The target was an anti-sigma factor from Amycolatopsis.

Target sequence: MVRTLTHGVVSRAEFGLDAISDAKMAVDEACSQLVQPAALGAVLLCVFHEVPEGIAVSISTRTTTPFLPSETTFGWHVLTTLAGSVAARCEPIPGEMGGTTTIDLVLAPGTSDG

Starting antibody Fv, with heavy (H:) and light (L:) chains each numbered sequentially: VH: EVQLVESGGGLVQPGGSLRLSCATSGYTIDDYGIHWMRQAPGKGLEWVAGINPYRDETSHNQRFMDRFTISVDKSTSTAYMQMNSLRAEDTAVYYCARFDYDEDEGIFVGLGVWGQGTLVTVSS VL: DIQMTQSPSSLSASVGDRVTITCRASQDVNKFLNWYQQKPGKAPKLLIYYASNLQSGVPSRFSGSGSGTDYTLTISSLQPEDFATYYCQQYGSLPLTFGQGTKVEIK

Folding the sequences together gives this model.
Amino acid sequence: MVRTLTHGVVSRAEFGLDAISDAKMAVDEACSQLVQPAALGAVLLCVFHEVPEGIAVSISTRTTTPFLPSETTFGWHVLTTLAGSVAARCEPIPGEMGGTTTIDLVLAPGTSDG
Amino acid sequence: EVQLVESGGGLVQPGGSLRLSCATSGYTIDDYGIHWMRQAPGKGLEWVAGINPYRDETSHNQRFMDRFTISVDKSTSTAYMQMNSLRAEDTAVYYCARFDYDEDEGIFVGLGVWGQGTLVTVSS
Amino acid sequence: DIQMTQSPSSLSASVGDRVTITCRASQDVNKFLNWYQQKPGKAPKLLIYYASNLQSGVPSRFSGSGSGTDYTLTISSLQPEDFATYYCQQYGSLPLTFGQGTKVEIK
Repeated sequence: MVRTLTHGVVSRAEFGLDAISDAKMAVDEACSQLVQPAALGAVLLCVFHEVPEGIAVSISTRTTTPFLPSETTFGWHVLTTLAGSVAARCEPIPGEMGGTTTIDLVLAPGTSDG
Repeated sequence: EVQLVESGGGLVQPGGSLRLSCATSGYTIDDYGIHWMRQAPGKGLEWVAGINPYRDETSHNQRFMDRFTISVDKSTSTAYMQMNSLRAEDTAVYYCARFDYDEDEGIFVGLGVWGQGTLVTVSS
Repeated sequence: DIQMTQSPSSLSASVGDRVTITCRASQDVNKFLNWYQQKPGKAPKLLIYYASNLQSGVPSRFSGSGSGTDYTLTISSLQPEDFATYYCQQYGSLPLTFGQGTKVEIK
């Protein structure tokens, strides 16, 4: 589902073919980083919106403890290679040990096919 | 002034039960998690369990999960830990602590405010 | 479980000395790491949170640093009231785990 939605969003924003492929891989990887730390019954929320640099995507979930992806992993390297920018944050939720962990991506549209 | 005060410790026989209380004041108990730690005499600290009072969700150290149960009574602003099937190795000072966060910086503080502890002695 | 290993287990130092205590986590704890001071008969007192933030009311001679698996507590100029045991503690994974403690003795 997330791959298909990502494809639709970036296609409507006129991304080039390589950029569409990169966007789908980046969103897939960001989602996979959040599956294990997610609290029982938590959902992954993906929010897409337009920014001057392309499409911003926020992928978030509620976690059992404070959680941030390790920046030394292969998966994080995939994100930094494929996205225009990558950041992660964890925001407290009142009453909880865990919080909301968000991976923020900016997906660049690439150049015209030539 | 935020305060946590433990009570209910004492001498109990092996196999017995005891309920510890953590009375809270100076804040709304729903807003922060409460955690229990213990420290055997001359030993280090060990996390026992925690509760999210807003969601009524608990987390437990698996070594104690079937013997210790935690709860909160919001009307009295008090957290409890029911300890059953006590053993000599459960002899320790038990602390409650609040899991804090810094709203201005948007970061977790962790176990920021502790009670004074209550001693549980399990001995025949 | 994430194991927390402190070094040294104990040390003896003079007033005014710079003291360094290290804490190694068996896995990356992403700076979700606190330092506590505990004096005999008292509850632990939070000194440093999120690896390097000084808790309110704690003297500025205390500082924390580190990332990943390796963390350090530094006391820049040891004072007589700093006689205590120091613990590191991670809160990036359940169960929450503490180091075994470092006892600091003043000569």

All structures described here were predicted, and every verdict on binding was computed from them rather than measured.

The first candidate examined L:Y91W, in CDR-L3, where the tyrosine rested against the target's Pro66 (target residues carry no prefix). Predicted binding was diminished, and the starting Fv remained the working design. The complex could not be modelled reliably, so the idea that an indole was too bulky here remained an inference.

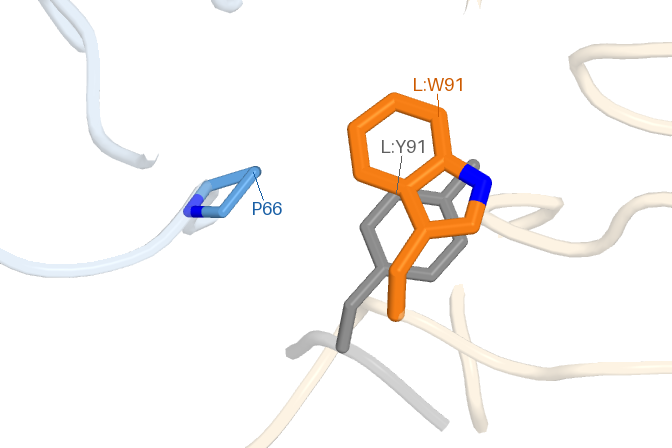
L:Y91W beside target Pro66, with the old side chain in gray, the new one in orange and the target in blue. Throughout, dashed lines are the polar contacts of just the one model drawn; a bond that most other predictions lack is treated as absent in the text.

Next door, L:G92D replaced a glycine whose backbone hydrogen-bonded to Thr65. Benchmarked against the working design, this candidate ranked far lower for predicted binding. No dependable pose emerged, possibly because a carboxylate is costly to bury without a positive partner.

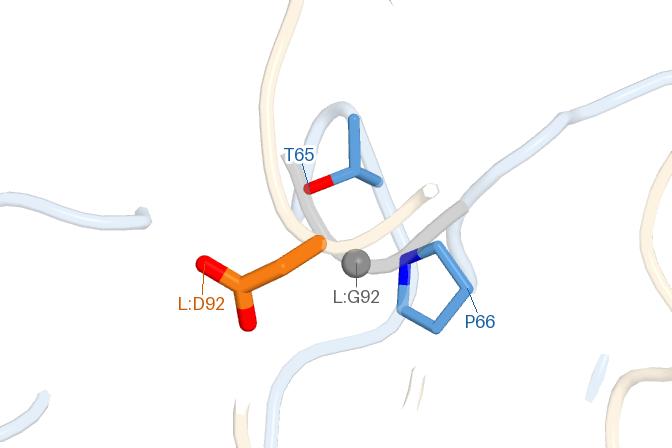
L:G92D with target Thr65 and Pro66.

L:G92M changed the same glycine, together with H:Y54K at a CDR-H2 tyrosine that had no consistent contact. With this pair, affinity was predicted to increase, and both substitutions entered the working design. L:Met92 kept the backbone bond to Thr65 and in subsequent models lay against Phe67, while H:Lys54 only grazed Pro94. Position L:92 evidently had room for a side chain, although neither substitution could be credited alone.

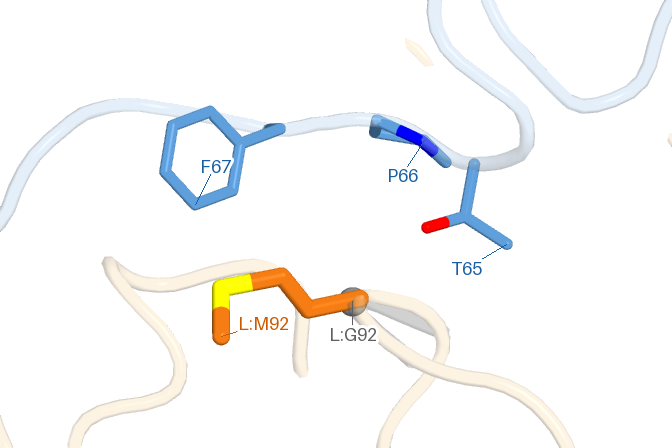
L:G92M with target Thr65, Pro66 and Phe67.

In CDR-L1, L:D28T was examined with L:F32W. The aspartate had hydrogen-bonded to Ser70, and the phenylalanine had covered Pro66, Phe67 and Leu68. Modelled binding was greatly diminished. Without a trustworthy structure, the loss of a polar bond could not be distinguished from the misfit of a larger ring.

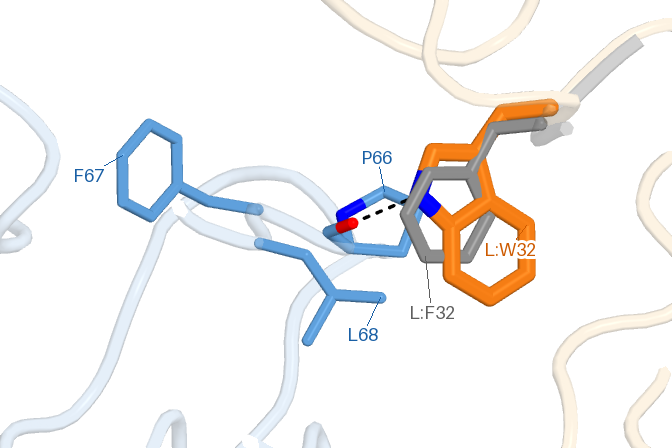
L:F32W with target Pro66, Phe67 and Leu68.

L:F32W was then paired with H:G106P, at a CDR-H3 glycine that brushed Cys90 and Pro92. This candidate ranked below the working design for computed binding. The proline settled against Pro92. The tryptophan packed on Pro66 and hydrogen-bonded to its backbone but gave up Phe67 and Leu68, and H:Phe99 lost Pro66. The new bond may have been poor compensation for the nonpolar contact surrendered.

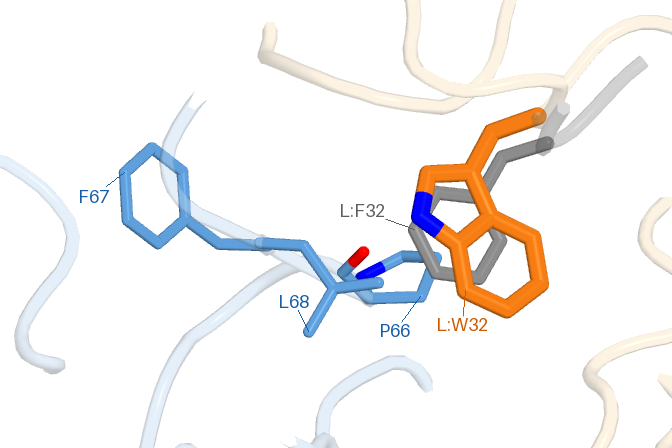
L:F32W, from the pairing with H:G106P, beside target Pro66, Phe67 and Leu68.

Another pairing joined L:F32W to L:D28H, again replacing the partner of Ser70. In this event, affinity was expected to decrease. The histidine stayed against Ser70 but hydrogen-bonded to the Leu68 backbone, and H:Asp31 lost its backbone bond to Gly95. The tryptophan again abandoned Phe67 and Leu68. Its recurrence in weaker-ranked candidates suggested that phenylalanine fitted this surface better, although L:F32W was never tested alone.

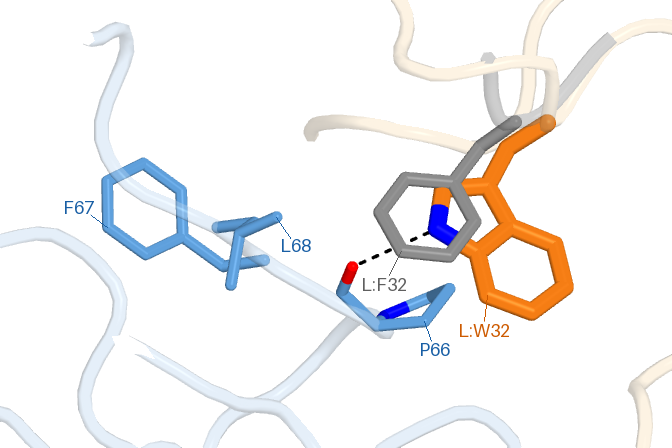
L:F32W, from the pairing with L:D28H, beside target Pro66, Phe67 and Leu68.

The next candidate combined H:G33A, H:F108M and L:Y50G. H:Phe108 in CDR-H3 had spanned Pro66, Cys90, Glu91, Pro92 and Gly98, whereas H:Gly33 in CDR-H1 scarcely reached Gly95 and L:Tyr50 in CDR-L2 merely skimmed Leu68. Predicted binding was enhanced, and all three were carried forward. H:Ala33 packed against Glu96 and Met97, H:Met108 retained Pro66, Pro92 and Gly98, and L:Gly50 made no lasting contact. H:Asn52 and L:Asn30 gained hydrogen bonds to the backbones of Met97 and Pro69, respectively. An added methyl group and less aromatic bulk may together have let the target's loops seat more closely.

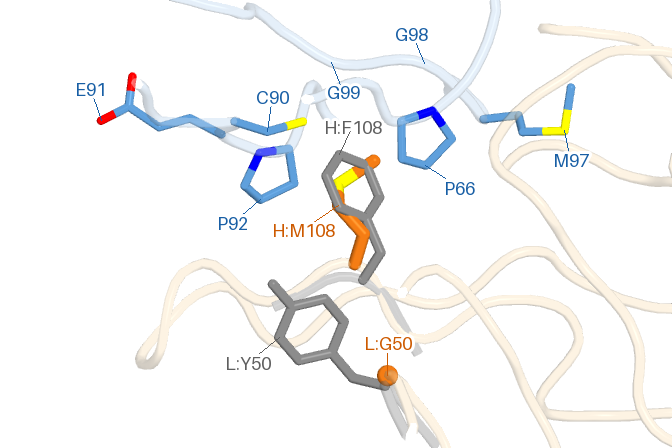
H:F108M and L:Y50G, with target residues including Pro66, Cys90, Pro92 and Gly98.

H:Y32K and L:M92Q altered a tyrosine at the fringe of Gly95 and the methionine lying on Phe67. Set against the working design, the pair ranked lower for predicted binding. The glutamine preserved the methionine's contacts and added a bond to the Leu68 backbone, while the lysine stayed peripheral. H:Ala33, however, took over the Gly95 bond from H:Asp31 and slipped off Glu96 and Met97. Lost packing may have outweighed the extra hydrogen bonding.

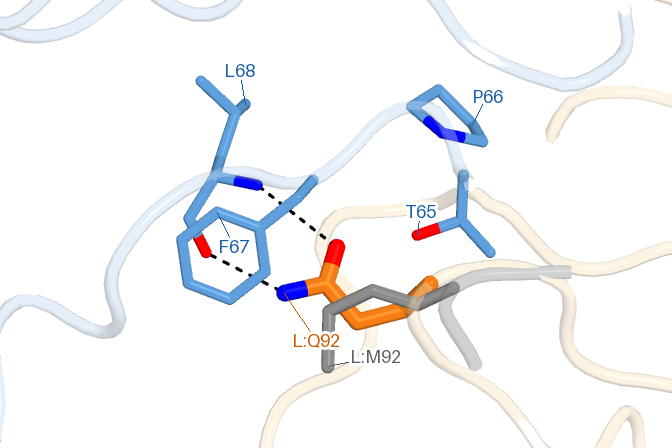
L:M92Q with target Thr65, Pro66, Phe67 and Leu68.

H:G106K, made alone, revisited the glycine near Cys90 and Pro92. With lysine there, affinity was predicted to increase, and the substitution joined the working design. The new side chain lay against Glu91, on a target strand. No salt bridge appeared, but the lysine's reach and its positive charge near an acidic residue plausibly both helped.

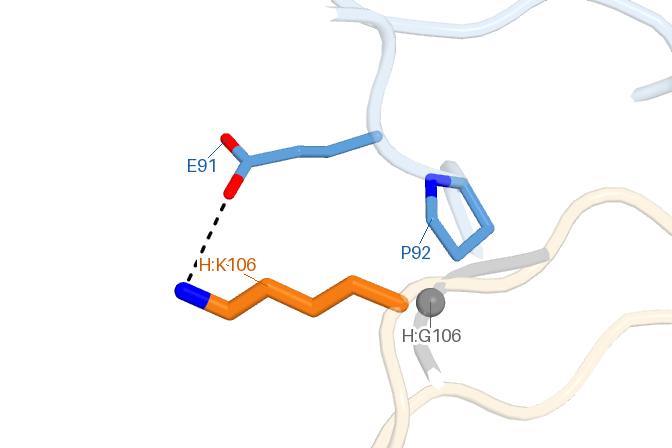
H:G106K with target Glu91 and Pro92.

H:S59F, H:Y101N and L:L96Y were examined together. H:Ser59 had hardly touched Met97, H:Tyr101 in CDR-H3 had lain across Pro92 and Pro94, and L:Leu96 in CDR-L3 had pressed on Met97. Computed binding was sharply diminished. Although H:Phe59 reached Thr64 and Met97, H:Asn101 exchanged Pro94 for a bond to the Glu96 backbone, L:Tyr96 made only glancing contacts, and H:Asn52 lost its hold on Glu96 and Met97. Poorer cover of the prolines and a disturbed fit around Met97 were both plausible causes.

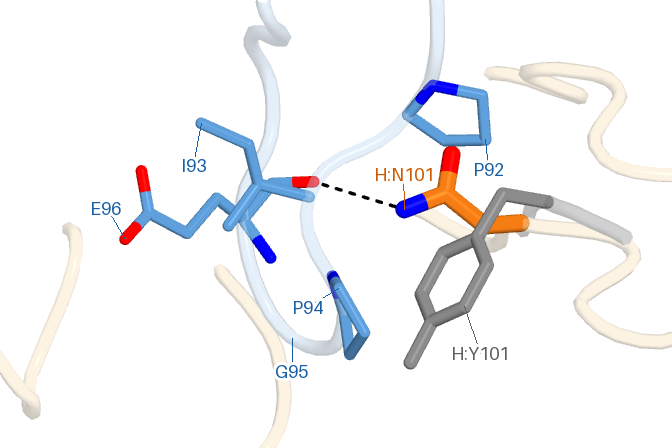
H:Y101N with the target segment from Pro92 to Glu96.

A related candidate combined H:Y101Q and L:L96Y with H:N52D, at the CDR-H2 asparagine that touched Glu96 and bonded to the Met97 backbone. It ranked far below the working design for predicted binding. No reliable pose was available to explain this, but a new negative charge beside Glu96 could have compounded the changes in nonpolar packing.

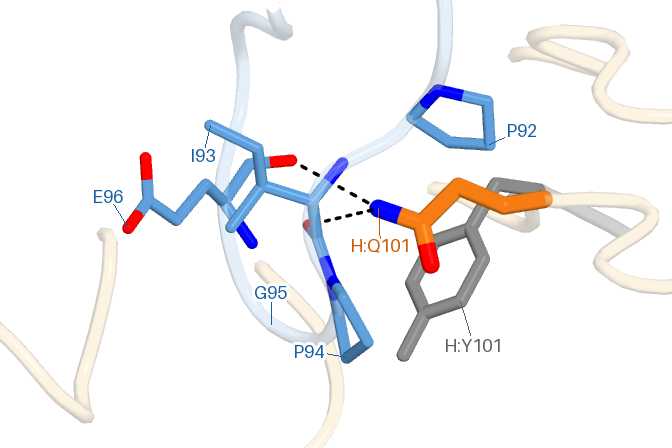
H:Y101Q with the target segment from Pro92 to Glu96.

H:R55Y came with H:Y101F, which removed the hydroxyl from the ring over the prolines. The CDR-H2 arginine had formed a salt bridge with Glu96 while lying against the like-charged Arg62. Given these substitutions, affinity was expected to fall. H:Phe101 kept Pro92 and Pro94, but H:Tyr55 found no stable partner. The missing salt bridge was the likelier explanation, though a role for the hydroxyl was not excluded.

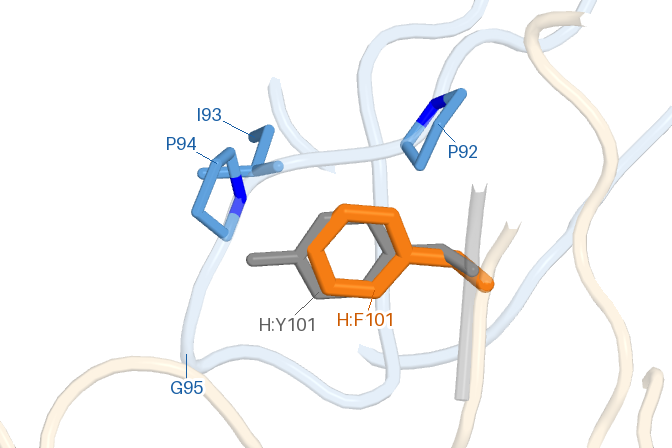
H:Y101F with target Pro92, Ile93, Pro94 and Gly95.

H:F99V was examined alone, shrinking a CDR-H3 residue that bridged Pro66 and Met97. It diminished modelled binding. The valine touched Glu96 and Met97 but not Pro66, and H:Ala33 lost its packing on Glu96 and Met97. The phenyl ring apparently supplied the reach needed to engage both target loops at once.

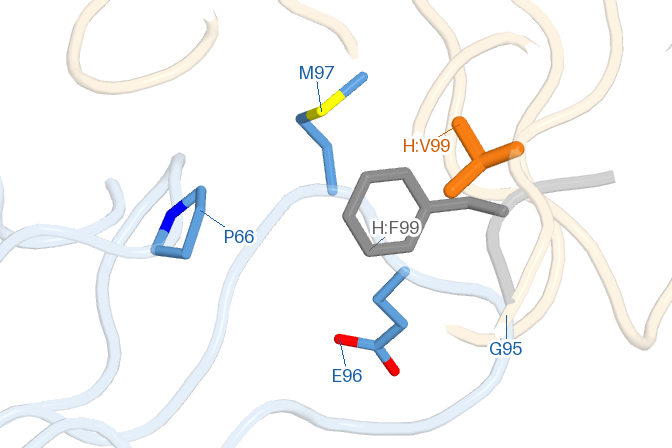
H:F99V with target Pro66, Gly95, Glu96 and Met97.

H:R55L, L:D28Q and L:L96V changed partners of Glu96, Ser70 and Met97, respectively. Compared with the working design, this candidate ranked much lower for computed binding. Its placement on the target was uncertain. Leucine could not have kept the salt bridge, and valine may have fallen short of Met97, but the individual costs were unresolved.

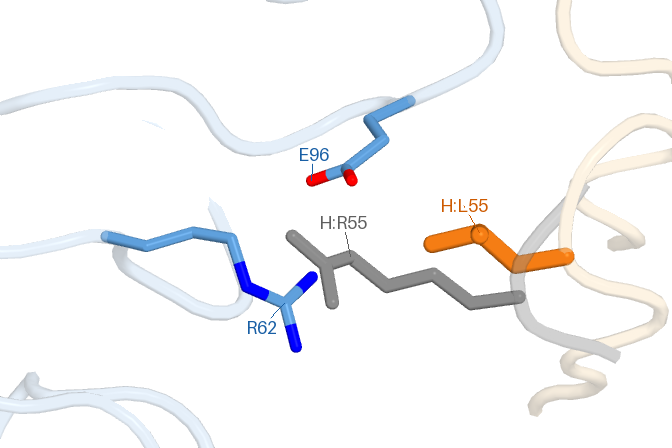
H:R55L with target Arg62 and Glu96.

H:D31W replaced the CDR-H1 residue bonded backbone to backbone with Gly95, and L:S93V a serine in faint contact with Thr65. With both in place, affinity was predicted to decrease. The tryptophan kept the bond and added packing on Pro94, the valine remained marginal, and L:Leu94 lost contact with Thr64. These modest shifts did not clearly explain the result.

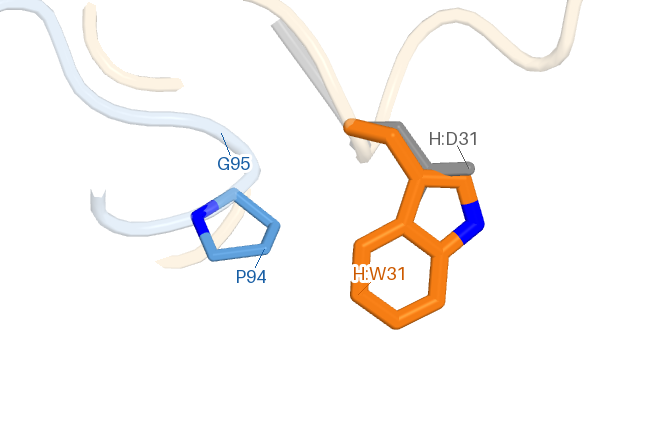
H:D31W with target Pro94 and Gly95.

Another candidate examined H:E57D, H:Y101L and H:I107Q. H:Glu57 in CDR-H2 had formed a salt bridge with Arg62, H:Tyr101 had covered Pro92 and Pro94, and H:Ile107 had just brushed Pro92. Predicted binding was greatly diminished. The shorter aspartate barely reached Arg62, whereas the leucine still met both prolines and the glutamine stayed peripheral. H:Ala33 and H:Asn52 lost contacts with Met97, and H:Phe99 lost Pro66. The broken salt bridge may have contributed to this wider loosening.

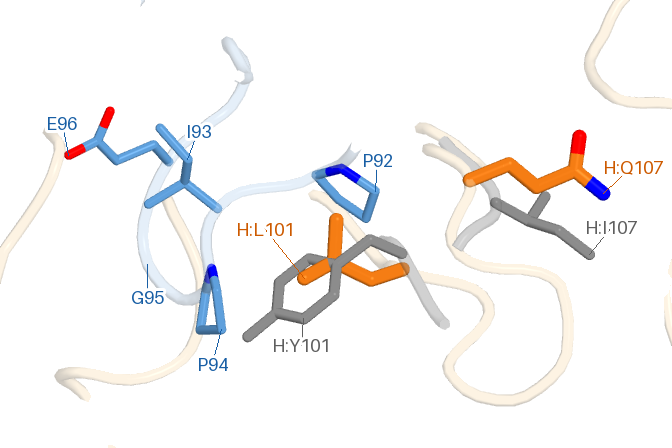
H:Y101L and H:I107Q with the target segment from Pro92 to Glu96.

H:P53H replaced a CDR-H2 proline that only grazed Gly95. Benchmarked against the working design, it ranked lower for modelled binding. The histidine made no persistent contact, while H:Ala33 lost Met97 and H:Lys106 lost Glu91. The proline may have mattered chiefly by holding its loop in shape.

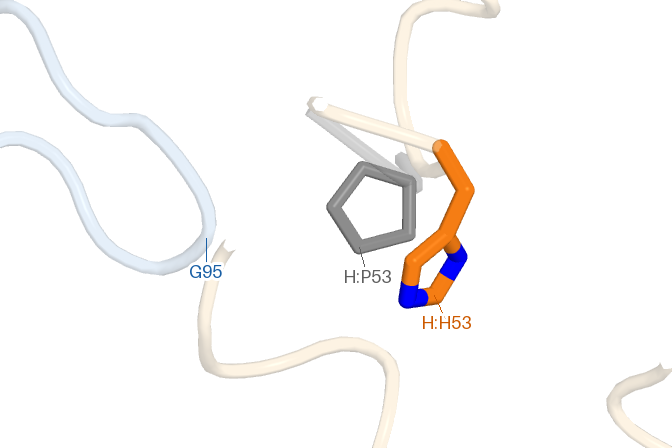
H:P53H with target Gly95.

The best design overall carried H:G33A, H:Y54K, H:G106K, H:F108M, L:Y50G and L:G92M. It ranked far above the starting Fv for predicted binding, and its interface was modelled with confidence.

Final sequence: VH: EVQLVESGGGLVQPGGSLRLSCATSGYTIDDYAIHWMRQAPGKGLEWVAGINPKRDETSHNQRFMDRFTISVDKSTSTAYMQMNSLRAEDTAVYYCARFDYDEDEKIMVGLGVWGQGTLVTVSS VL: DIQMTQSPSSLSASVGDRVTITCRASQDVNKFLNWYQQKPGKAPKLLIYGASNLQSGVPSRFSGSGSGTDYTLTISSLQPEDFATYYCQQYMSLPLTFGQGTKVEIK

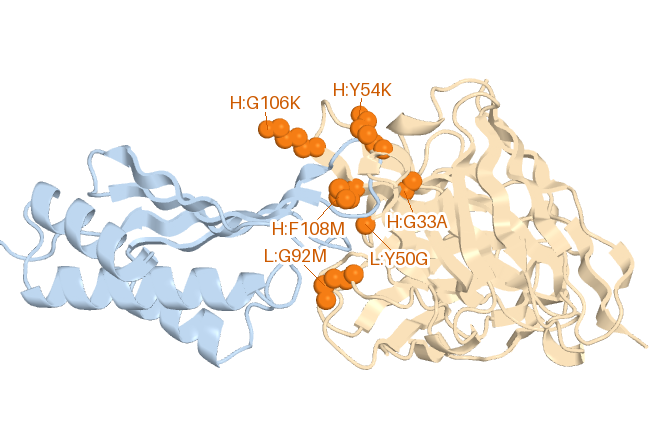
The final complex, with the target in pale blue, the binder in pale orange and side chains that differ from the start as orange spheres.

Taken together, the predictions favored a binder that fitted nonpolar side chains closely against two target loops, Thr64 to Ser70 and Ile93 to Gly98. The first was held by aromatic rings at L:Phe32 and L:Tyr91 and by the uncharged L:Met92, with hydrogen bonds from L:Asp28 and L:Asn30. On the second, Met97 was surrounded by H:Ala33, H:His35, L:Leu94 and L:Leu96, while the neutral amide of H:Asn52 bonded to its backbone. H:Phe99 linked the loops, H:Met108 spanned Pro66 and Pro92, and the ring of H:Tyr101 covered Pro92 and Pro94. Around this core, the models preferred long side chains of complementary charge: H:Arg55 for Glu96, H:Glu57 for Arg62 and H:Lys106 for Glu91.

Single substitutions argued against aspartate at L:92, tryptophan at L:91, valine at H:99 and histidine in place of H:Pro53. Combined substitutions argued, less directly, against enlarging L:Phe32, resizing L:Leu96, replacing H:Tyr101 or breaking either salt bridge. New hydrogen bonds accompanied a predicted gain when the packing on both loops was preserved, but did not rescue candidates that gave some of it up.